The target was a nuclear transport factor 2 family protein from Paenibacillus, possibly a single domain of it.

Target sequence: MSVYYSQQIDNVERNGKAPYDKITLLVRNQCPQQSNLLVRLTANDAVFAQHLHRLMPTGVPNAEVQLSDIRLIGGKIVVQLFTTISGRHPLDVILRVYNRRGHIIHEWGMLSFTEITG

Starting nanobody, numbered sequentially along the chain: QVQLQESGGGLVQAGGSLRLSCAASERIVSTYAMGWFRQGPGKEREFAAAILRRDGITYYADSVKGRFTISRDNDKNTVYLQMNSLKPDDTAVYYCAALKSFSYEYGEYTPEPAYWGQGTQVTVSS

In silico complex, binder last:
């Protein structure tokens, strides 16, 4: 089991409005084994959304999942990825953060995530 | 191992056009957001253009917007920079980069390169 943390998204309200509205997350399994994936979103360390998926092996249909229009709440947001496969580079990830006008403010790849093992 | 190699630089008259290419090893161009940066004489390296992962959304520095076009060919694993209406101020070493992240907020670009090419010289004569 491997755990990956995104960079913190600072969505603290300013003038009564949080600056970011939603995220889109694409996760692709790069391993020959299928994997279970838990996506967890926290705001100020409190969980506000969870998504569970099975990713088929790389090269097989359903080896990736796209989670669109995940709405954010106010606070300091972290996206956590839990996978049942460990090893060298088991996932590929695209995380996009959108403002309230629908513009992409951040695009982060897997290299921007921090791995926590053991 | 990730390798990025620029080509297509050279000497061109002001008002002219030039197309740079960045050939990548492996599947870099289809996996990463890609960017072009430039460093003029006595200046710091600066952002010029970026193309985001998959859907090809592009961003340009104000100094090149409307004149430069970034594009990519995933099958050839190559990124291009088409430069039109060139000015002497465009004289620089141009670098291709694979980006681990890209941010645009409040009119500011914050690209975060992971891998760099070696650079290609562009010289624009008056």
């Amino acid at each position: 089991m491997s755990v990956y943390y995104s960079q913190q998204i600072d969505n603290v309200e300013r003038n009564g409005k949080a600056p970011y509205d939603k995220i889109t997350l694409l996760v692709r399994n790069q391993c020959p084994q299928q994997s279970n994936l838990l996506v967890r979103l926290t705001a100020n360390d409190a969980v506000f959304a969870q998504h569970l998926h099975r990713l088929m092996p790389t090269g097989v249909p359903n080896a990736e999942v796209q989670l669109s229009d995940i709405r954010l709440i106010g606070g300091k947001i972290v996206v956590q990825l839990f996978t049942t496969i460990s090893g060298r580079h088991p996932l590929d990830v695209i995380l996009r953060v959108y403002n309230r006008r629908g513009h992409i403010i951040h695009e982060w790849g897997m290299l921007s995530f921090t791995e926590i093992t053991g | 191992q990730v390798q990025l190699q620029e080509s297509g630089g050279g000497l061109v008259q002001a008002g002219g056009s030039l197309r740079l290419s960045c050939a990548a090893s492996e599947r870099i161009v289809s996996t990463y957001a890609m960017g072009w940066f430039r460093q003029g004489p006595g200046k710091e390296r600066e952002f010029a253009a970026a193309i985001l992962r998959r859907d090809g959304i592009t961003y340009y520095a104000d100094s090149v917007k409307g004149r430069f076009t970034i594009s990519r060919d995933n099958d050839k694993n190559t990124v291009y920079l088409q430069m039109n209406s060139l000015k002497p101020d465009d004289t620089a070493v141009y670098y291709c980069a694979a980006l681990k992240s890209f941010s645009y907020e409040y009119g500011e670009y914050t690209p975060e390169p992971a891998y760099w090419g070696q650079g290609t010289q562009v010289t624009v004569s008056s």

All structures and changes in binding described here were computed, not measured in the lab.

The first trial was R54E, in CDR2 of the binder. Arg54 had packed against the target's Leu26 and Ile94 and formed a salt bridge with its Glu64, but it also lay close to the target's positively charged Arg28. The mutation was predicted to be helpful, and the variant became the working design. Glu54 stayed against Ile94 and formed a salt bridge with Arg28. Turning a repulsion into an attraction probably outweighed the loss of the Glu64 pairing. The binder's neighbouring Arg53 also shifted, giving up its salt bridge with the target's Glu107 for one with Asp92 and coming near Arg28 itself.

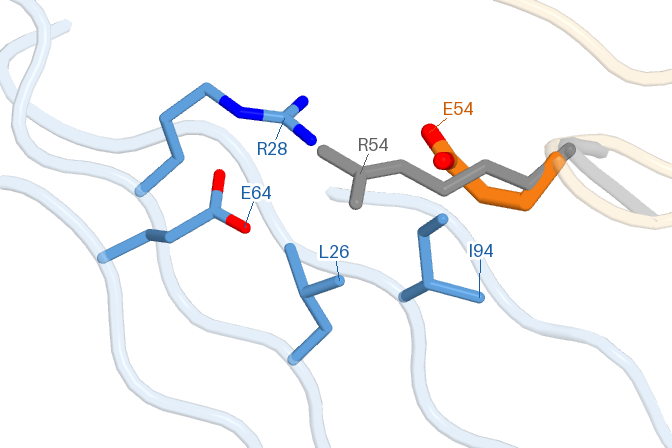
R54E with the target's Leu26, Arg28, Glu64 and Ile94; in the close-ups the old side chain is gray, the new one orange and the target's residues blue. Each close-up shows one of several predicted models, with close polar atoms joined by dashes; the text goes by what most predictions agree on, which may be fewer bonds.

Trial 2 tested R53H. Besides pairing with the target's Asp92 and lying near Arg28, the binder's Arg53 hydrogen-bonded to the backbone of Val93, packed on Ile94, and used its own backbone to bond to Arg96 and Glu107. Histidine was predicted to be harmless but no improvement, so it was not kept. His53 retained the packing and the bonds made by its backbone, while the interactions of the arginine's charged tip disappeared, as did the binder's Glu54 contacts with Arg28 and Ile94. Relief from the repulsion may have offset these losses.

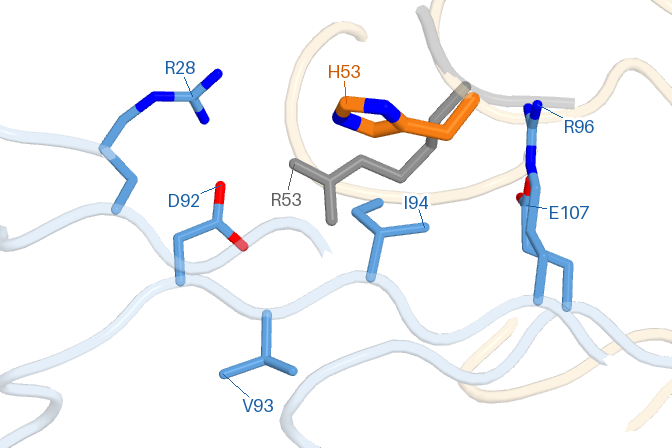
R53H with the target's Arg28, Asp92, Val93, Ile94, Arg96 and Glu107.

In trial 3, Y59W replaced a CDR2 tyrosine that hydrogen-bonded to the backbone of the target's Ile104. This was predicted to be very harmful, and Tyr59 stayed. Trp59 packed on Ile104 without making the hydrogen bond, and the binder's Leu52 lost its own contact with that residue. Tryptophan is bulkier and has no hydroxyl at its tip, so it probably could not satisfy the backbone group that tyrosine had reached.

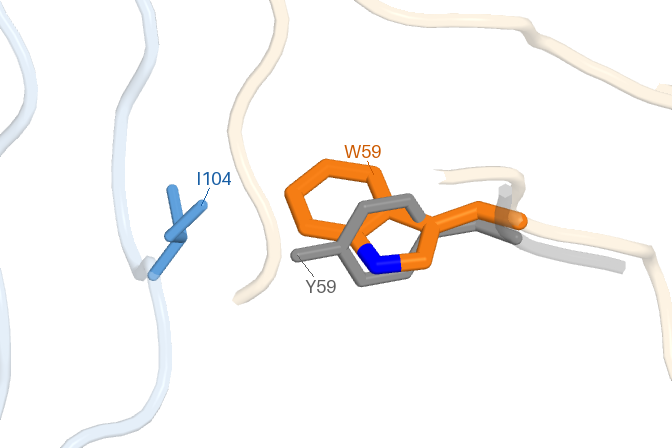
Y59W with the target's Ile104.

Trial 4 moved to CDR3 with S103L. The binder's Ser103 both packed against the target's His106 and hydrogen-bonded to it. The prediction marked leucine as very harmful, and it was dropped. Leu103 still touched His106 but could not form the bond, and the backbone link between the binder's Lys100 and the target's Gly109 was lost too, along with some CDR2 contacts. This part of CDR3 ran along a target strand, backbone to backbone, and a larger, nonpolar side chain likely disturbed that close fit.

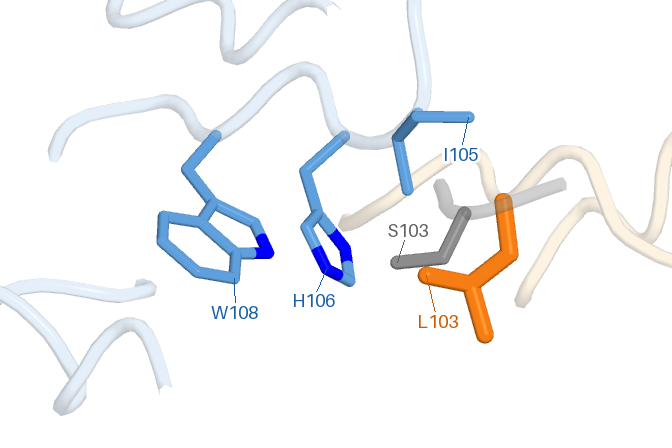
S103L with the target's Ile105, His106 and Trp108.

Trial 5 combined R53I/K100T/S101R. The binder's Arg53 made the contacts around the target's Asp92 and Ile94 described above. In CDR3, Lys100 bonded backbone to backbone with the target's Gly109 and packed on Leu111, while Ser101 lay against Trp108. Together the mutations were predicted to be very harmful, and none was adopted. The variant could not be placed on the target with confidence, so there were no new contacts to interpret. Arginine may have been too large beside Trp108, but the three effects could not be separated.

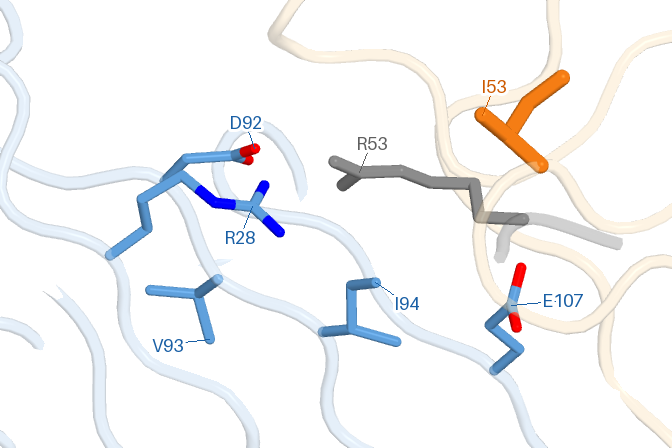
R53I, with the variant laid onto the earlier design's pose, beside the target's Arg28, Asp92, Val93, Ile94 and Glu107.

Y32I/D55M/S101T, in trial 6, changed one residue in each CDR. The binder's Tyr32 rested on the target's Leu111, Asp55 formed a salt bridge with Arg96, and Ser101 touched Trp108. This set was predicted to be highly harmful and was discarded. No reliable binding geometry emerged. Methionine could not have preserved the salt bridge, and isoleucine and threonine both branch close to the backbone, where room may have been limited. Any of these could have contributed.

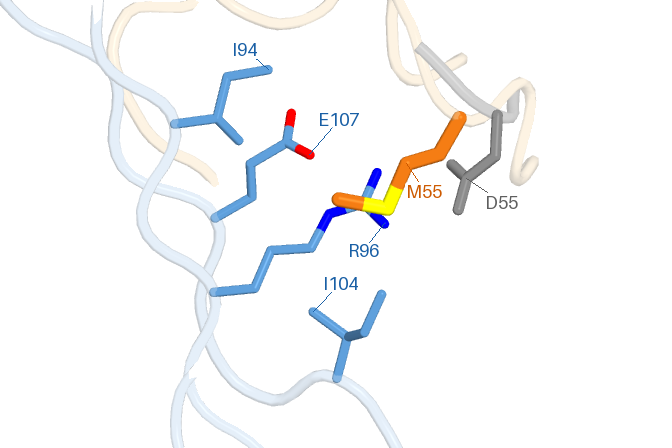
D55M, with the variant laid onto the earlier design's pose, beside the target's Ile94, Arg96, Ile104 and Glu107.

Trial 7 introduced A33S/I57D/E105V. The binder's Ala33 only grazed the target's Glu107, and Ile57 had similarly light contact with Arg96 and Ile104. Glu105, in CDR3, hydrogen-bonded to the target's Tyr20 and packed on Tyr20 and Ile105. The combination was predicted to be very harmful, leaving the working design as it was. The position of the variant on the target was uncertain. Valine's inability to bond to Tyr20 was one plausible cause, although the other two mutations could not be excluded.

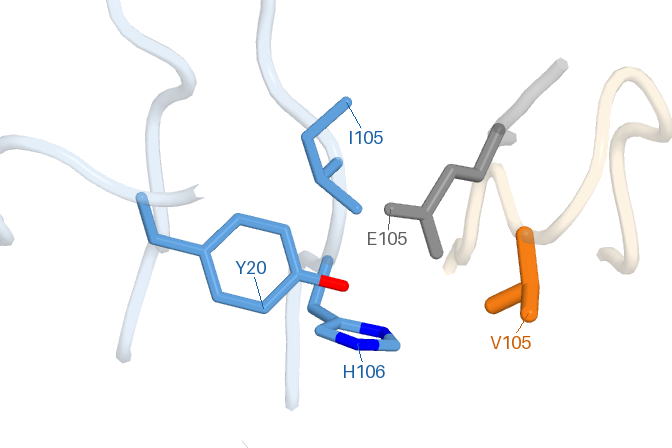
E105V with the target's Tyr20, Ile105 and His106.

In trial 8, R27S shortened a CDR1 residue that had no consistent contact with the target. It was predicted to be harmless, with no real gain, and was not carried forward. Ser27 made no consistent contact either. Elsewhere, the binder's Tyr115 settled against the target's Leu111. Position 27 apparently lay outside the interface, where its size and charge mattered little.

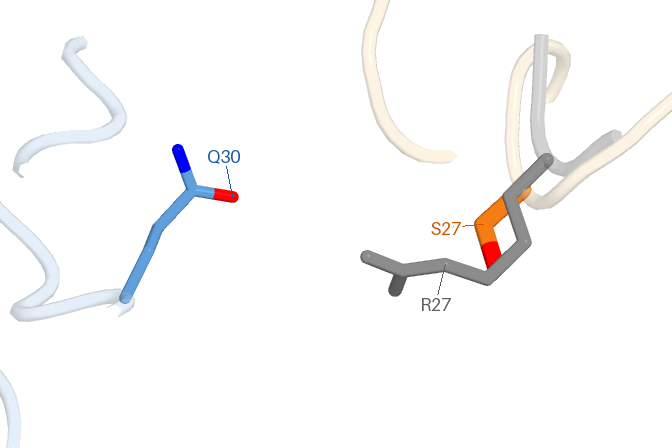
R27S with the target's Gln30.

Trial 9 brought together A33P/R53S/Y104R. The binder's Ala33 was at the edge of contact with the target's Glu107, Arg53 sat between the attraction of Asp92 and the repulsion of Arg28, and Tyr104 bonded backbone to backbone with Ile105. The set was predicted to be helpful, and all three mutations entered the working design. Pro33 packed on Glu107. Ser53 kept the Ile94 packing and the bonds from its backbone, gave up the charged interactions and added a hydrogen bond to Glu107. Arg104 preserved the backbone link to Ile105. The binder's Thr31 and Tyr115 also gained packing, on the target's Asp92 and Leu111 respectively. A closer fit around Glu107 may explain the gain, but no single mutation could be credited.

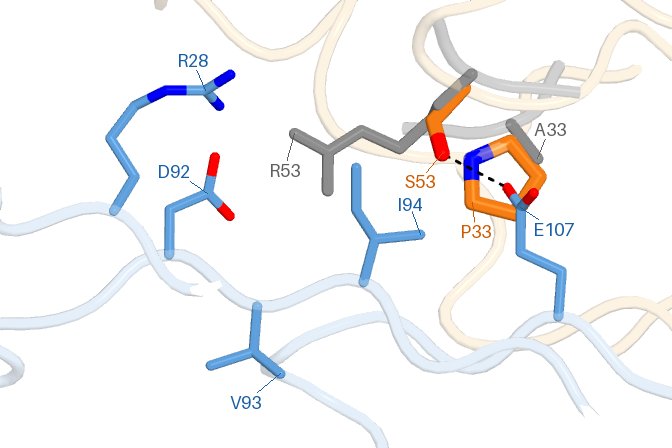
R53S and A33P with the target's Arg28, Asp92, Val93, Ile94 and Glu107.

Trial 10 changed the new CDR1 proline, which packed on the target's Glu107, with P33R. Arginine was predicted to be helpful here, and the working design took it on. Arg33 kept the packing and added a salt bridge with Glu107, an acid that had lost its charged partner in the first trial. That pairing was the likely source of the gain, and it seemed to outweigh the loss of packing by the binder's Thr31 on the target's Asp92 and by Ser53 on Ile94.

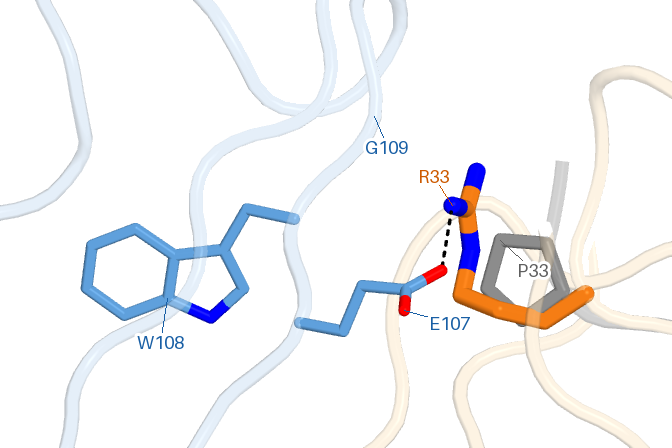
P33R with the target's Glu107, Trp108 and Gly109.

Y32F/K100Y/S101P followed in trial 11. The binder's Tyr32 and Lys100 both packed on the target's Leu111, the backbone of Lys100 bonded to Gly109, and Ser101 lay on Trp108. The mutations were rejected, being predicted as very harmful. No trustworthy arrangement of the complex was found. Proline restricts the backbone and lacks an amide hydrogen, which could have upset the pairing with the target strand. Serine at 101 had now been replaced in three poorly performing variants, but always alongside other mutations, so its importance remained a suspicion.

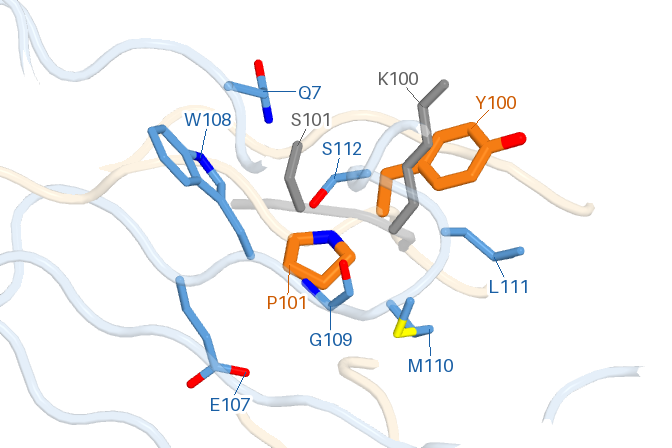
S101P and K100Y, with the variant laid onto the earlier design's pose, beside the target's Gln7, Glu107, Trp108, Gly109, Met110, Leu111 and Ser112.

Trial 12 was A114L, at a CDR3 residue that just brushed the target's Leu111. The mutation was predicted to be harmful, and alanine was retained. Leu114 did pack on Leu111, and the binder's Lys100 gained a hydrogen bond from its backbone to the target's Ser112, but the binder's Tyr115 lost its contact with Leu111. The leucine appeared to compete with its neighbour for the same hydrophobic surface instead of adding to the interface.

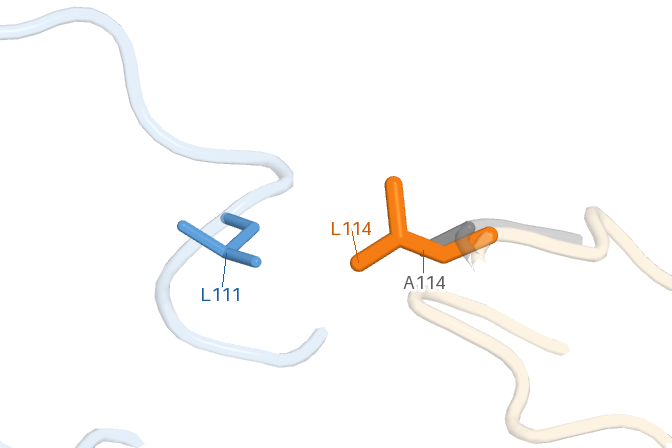
A114L with the target's Leu111.

In trial 13, D55Y replaced the CDR2 aspartate that formed a salt bridge with the target's Arg96. A very harmful effect was predicted, so Asp55 remained. Tyr55 packed against Arg96, and the binder's Glu54 came away from the target's Leu26. An aromatic ring can lie favorably against an arginine, but here that seemed a poor substitute for charge pairing. The result was consistent with the earlier variant carrying methionine, which also lacked the acid.

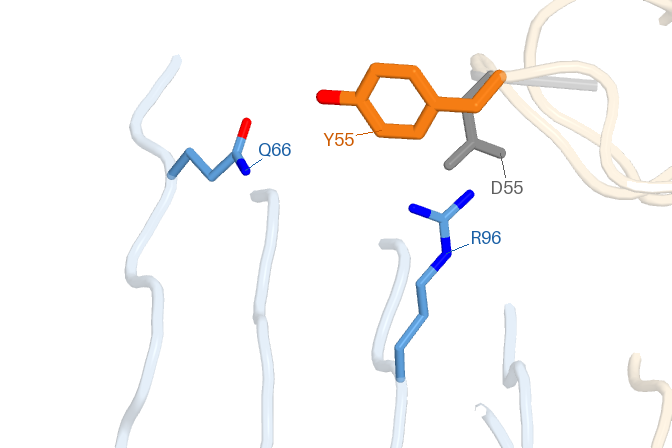
D55Y with the target's Gln66 and Arg96.

Trial 14 tested T31R in CDR1, where the threonine had only marginal contact with the target's Arg28 and Asp92. This was predicted to be neutral and was left out of the working design. Arg31 formed a salt bridge with Asp92 and a hydrogen bond to the target's Gln30, but it also brought a positive charge close to Arg28. The attraction and repulsion probably cancelled, much as they seemed to for arginine at position 53.

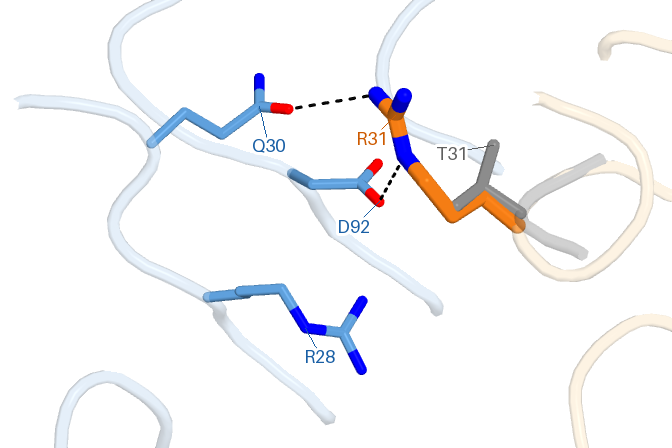
T31R with the target's Arg28, Gln30 and Asp92.

R104K, in trial 15, altered a CDR3 residue whose contact was a backbone-to-backbone hydrogen bond with the target's Ile105. The swap was predicted to be harmless without being an advance, and arginine stayed. Lys104 made the same bond. Tyrosine had made it too, which suggested that this position contributed mainly through its backbone.

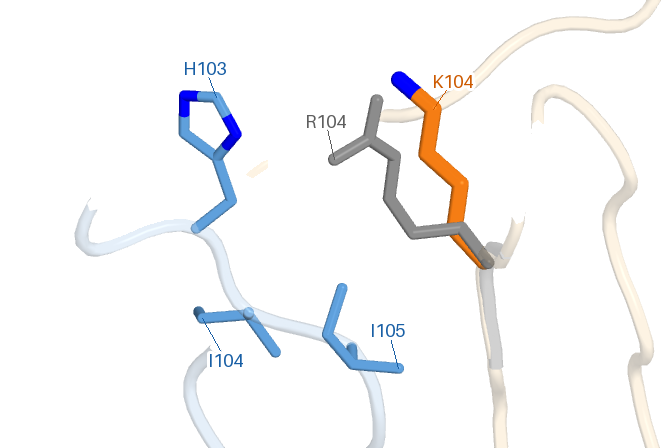
R104K with the target's His103, Ile104 and Ile105.

Trial 16 combined R33G/L52F/E105D. The binder's Arg33 packed on the target's Glu107 and formed a salt bridge with it, Leu52 in CDR2 packed on the same glutamate, and Glu105 bonded to Tyr20 while touching Ile105. These mutations were predicted to be very harmful as a group and were not kept. The prediction gave no dependable placement of the binder. Glycine removed the charged partner of Glu107, phenylalanine added bulk beside it, and the shorter aspartate may not have reached Tyr20. Their individual shares were unknown.

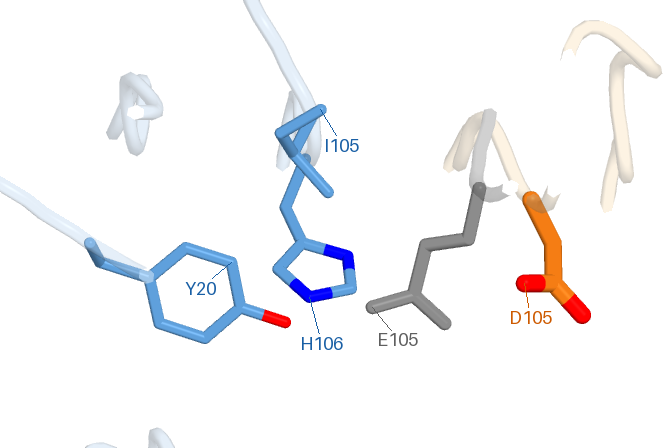
E105D with the target's Tyr20, Ile105 and His106.

Trial 17 tested L52Y alone, again replacing the leucine that lay against the target's Glu107. Tyrosine was predicted to be severely harmful, and Leu52 was retained. With no confident model of the complex, contacts could not show why. One possibility was that an aromatic ring did not fit the space beside Glu107, which would also agree with the result for the variant containing Phe52.

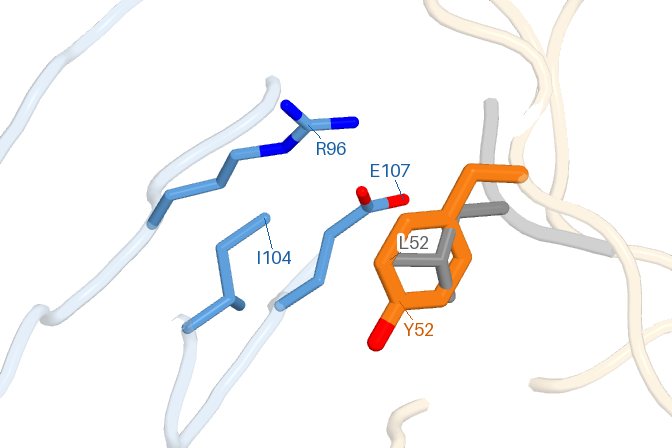
L52Y, with the variant laid onto the earlier design's pose, beside the target's Arg96, Ile104 and Glu107.

The best design overall was the working design from trial 10, which differed from the start by A33R/R53S/R54E/Y104R. It was predicted to bind far better than the starting nanobody, and its interface was modelled with confidence.

Final sequence: QVQLQESGGGLVQAGGSLRLSCAASERIVSTYRMGWFRQGPGKEREFAAAILSEDGITYYADSVKGRFTISRDNDKNTVYLQMNSLKPDDTAVYYCAALKSFSREYGEYTPEPAYWGQGTQVTVSS

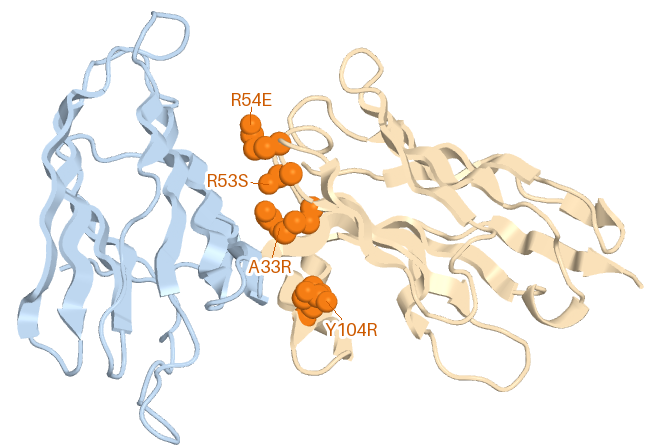
The whole final complex, with the target in pale blue, the binder in pale orange and the side chains that differ from the start as orange spheres.

The predictions favored a binder whose CDR3 ran along the target strand from Ile105 to Gly109, held by backbone hydrogen bonds from binder positions 100, 102 and 104. Position 104 accepted either arginine or lysine, whereas 103 favored a small polar serine that could bond to the target's His106. Ser101 against the target's Trp108 and Glu105 bonded to its Tyr20 also looked worth keeping, although they were only changed in combinations. At one end of this stretch, the binder's Tyr32, Lys100 and Tyr115 covered the target's helical Leu111. At the other, the binder's Tyr59 was preferred for its bond to the backbone of Ile104.

Around that core, the predictions favored matched charges: arginine at binder position 33 for the target's Glu107, glutamate at 54 for Arg28, and aspartate at 55 for Arg96. The binder's Leu52 and Ser53 completed the fit around Glu107, with the backbone of 53 bonding to both Arg96 and Glu107. The changes to avoid were an aromatic ring at 52, extra bulk at 114, and trading a salt bridge or hydrogen bond for packing alone at 55, 59 or 103. Reaching for the target's Asp92 with an arginine brought no clear predicted benefit, probably because it also placed a positive charge beside Arg28.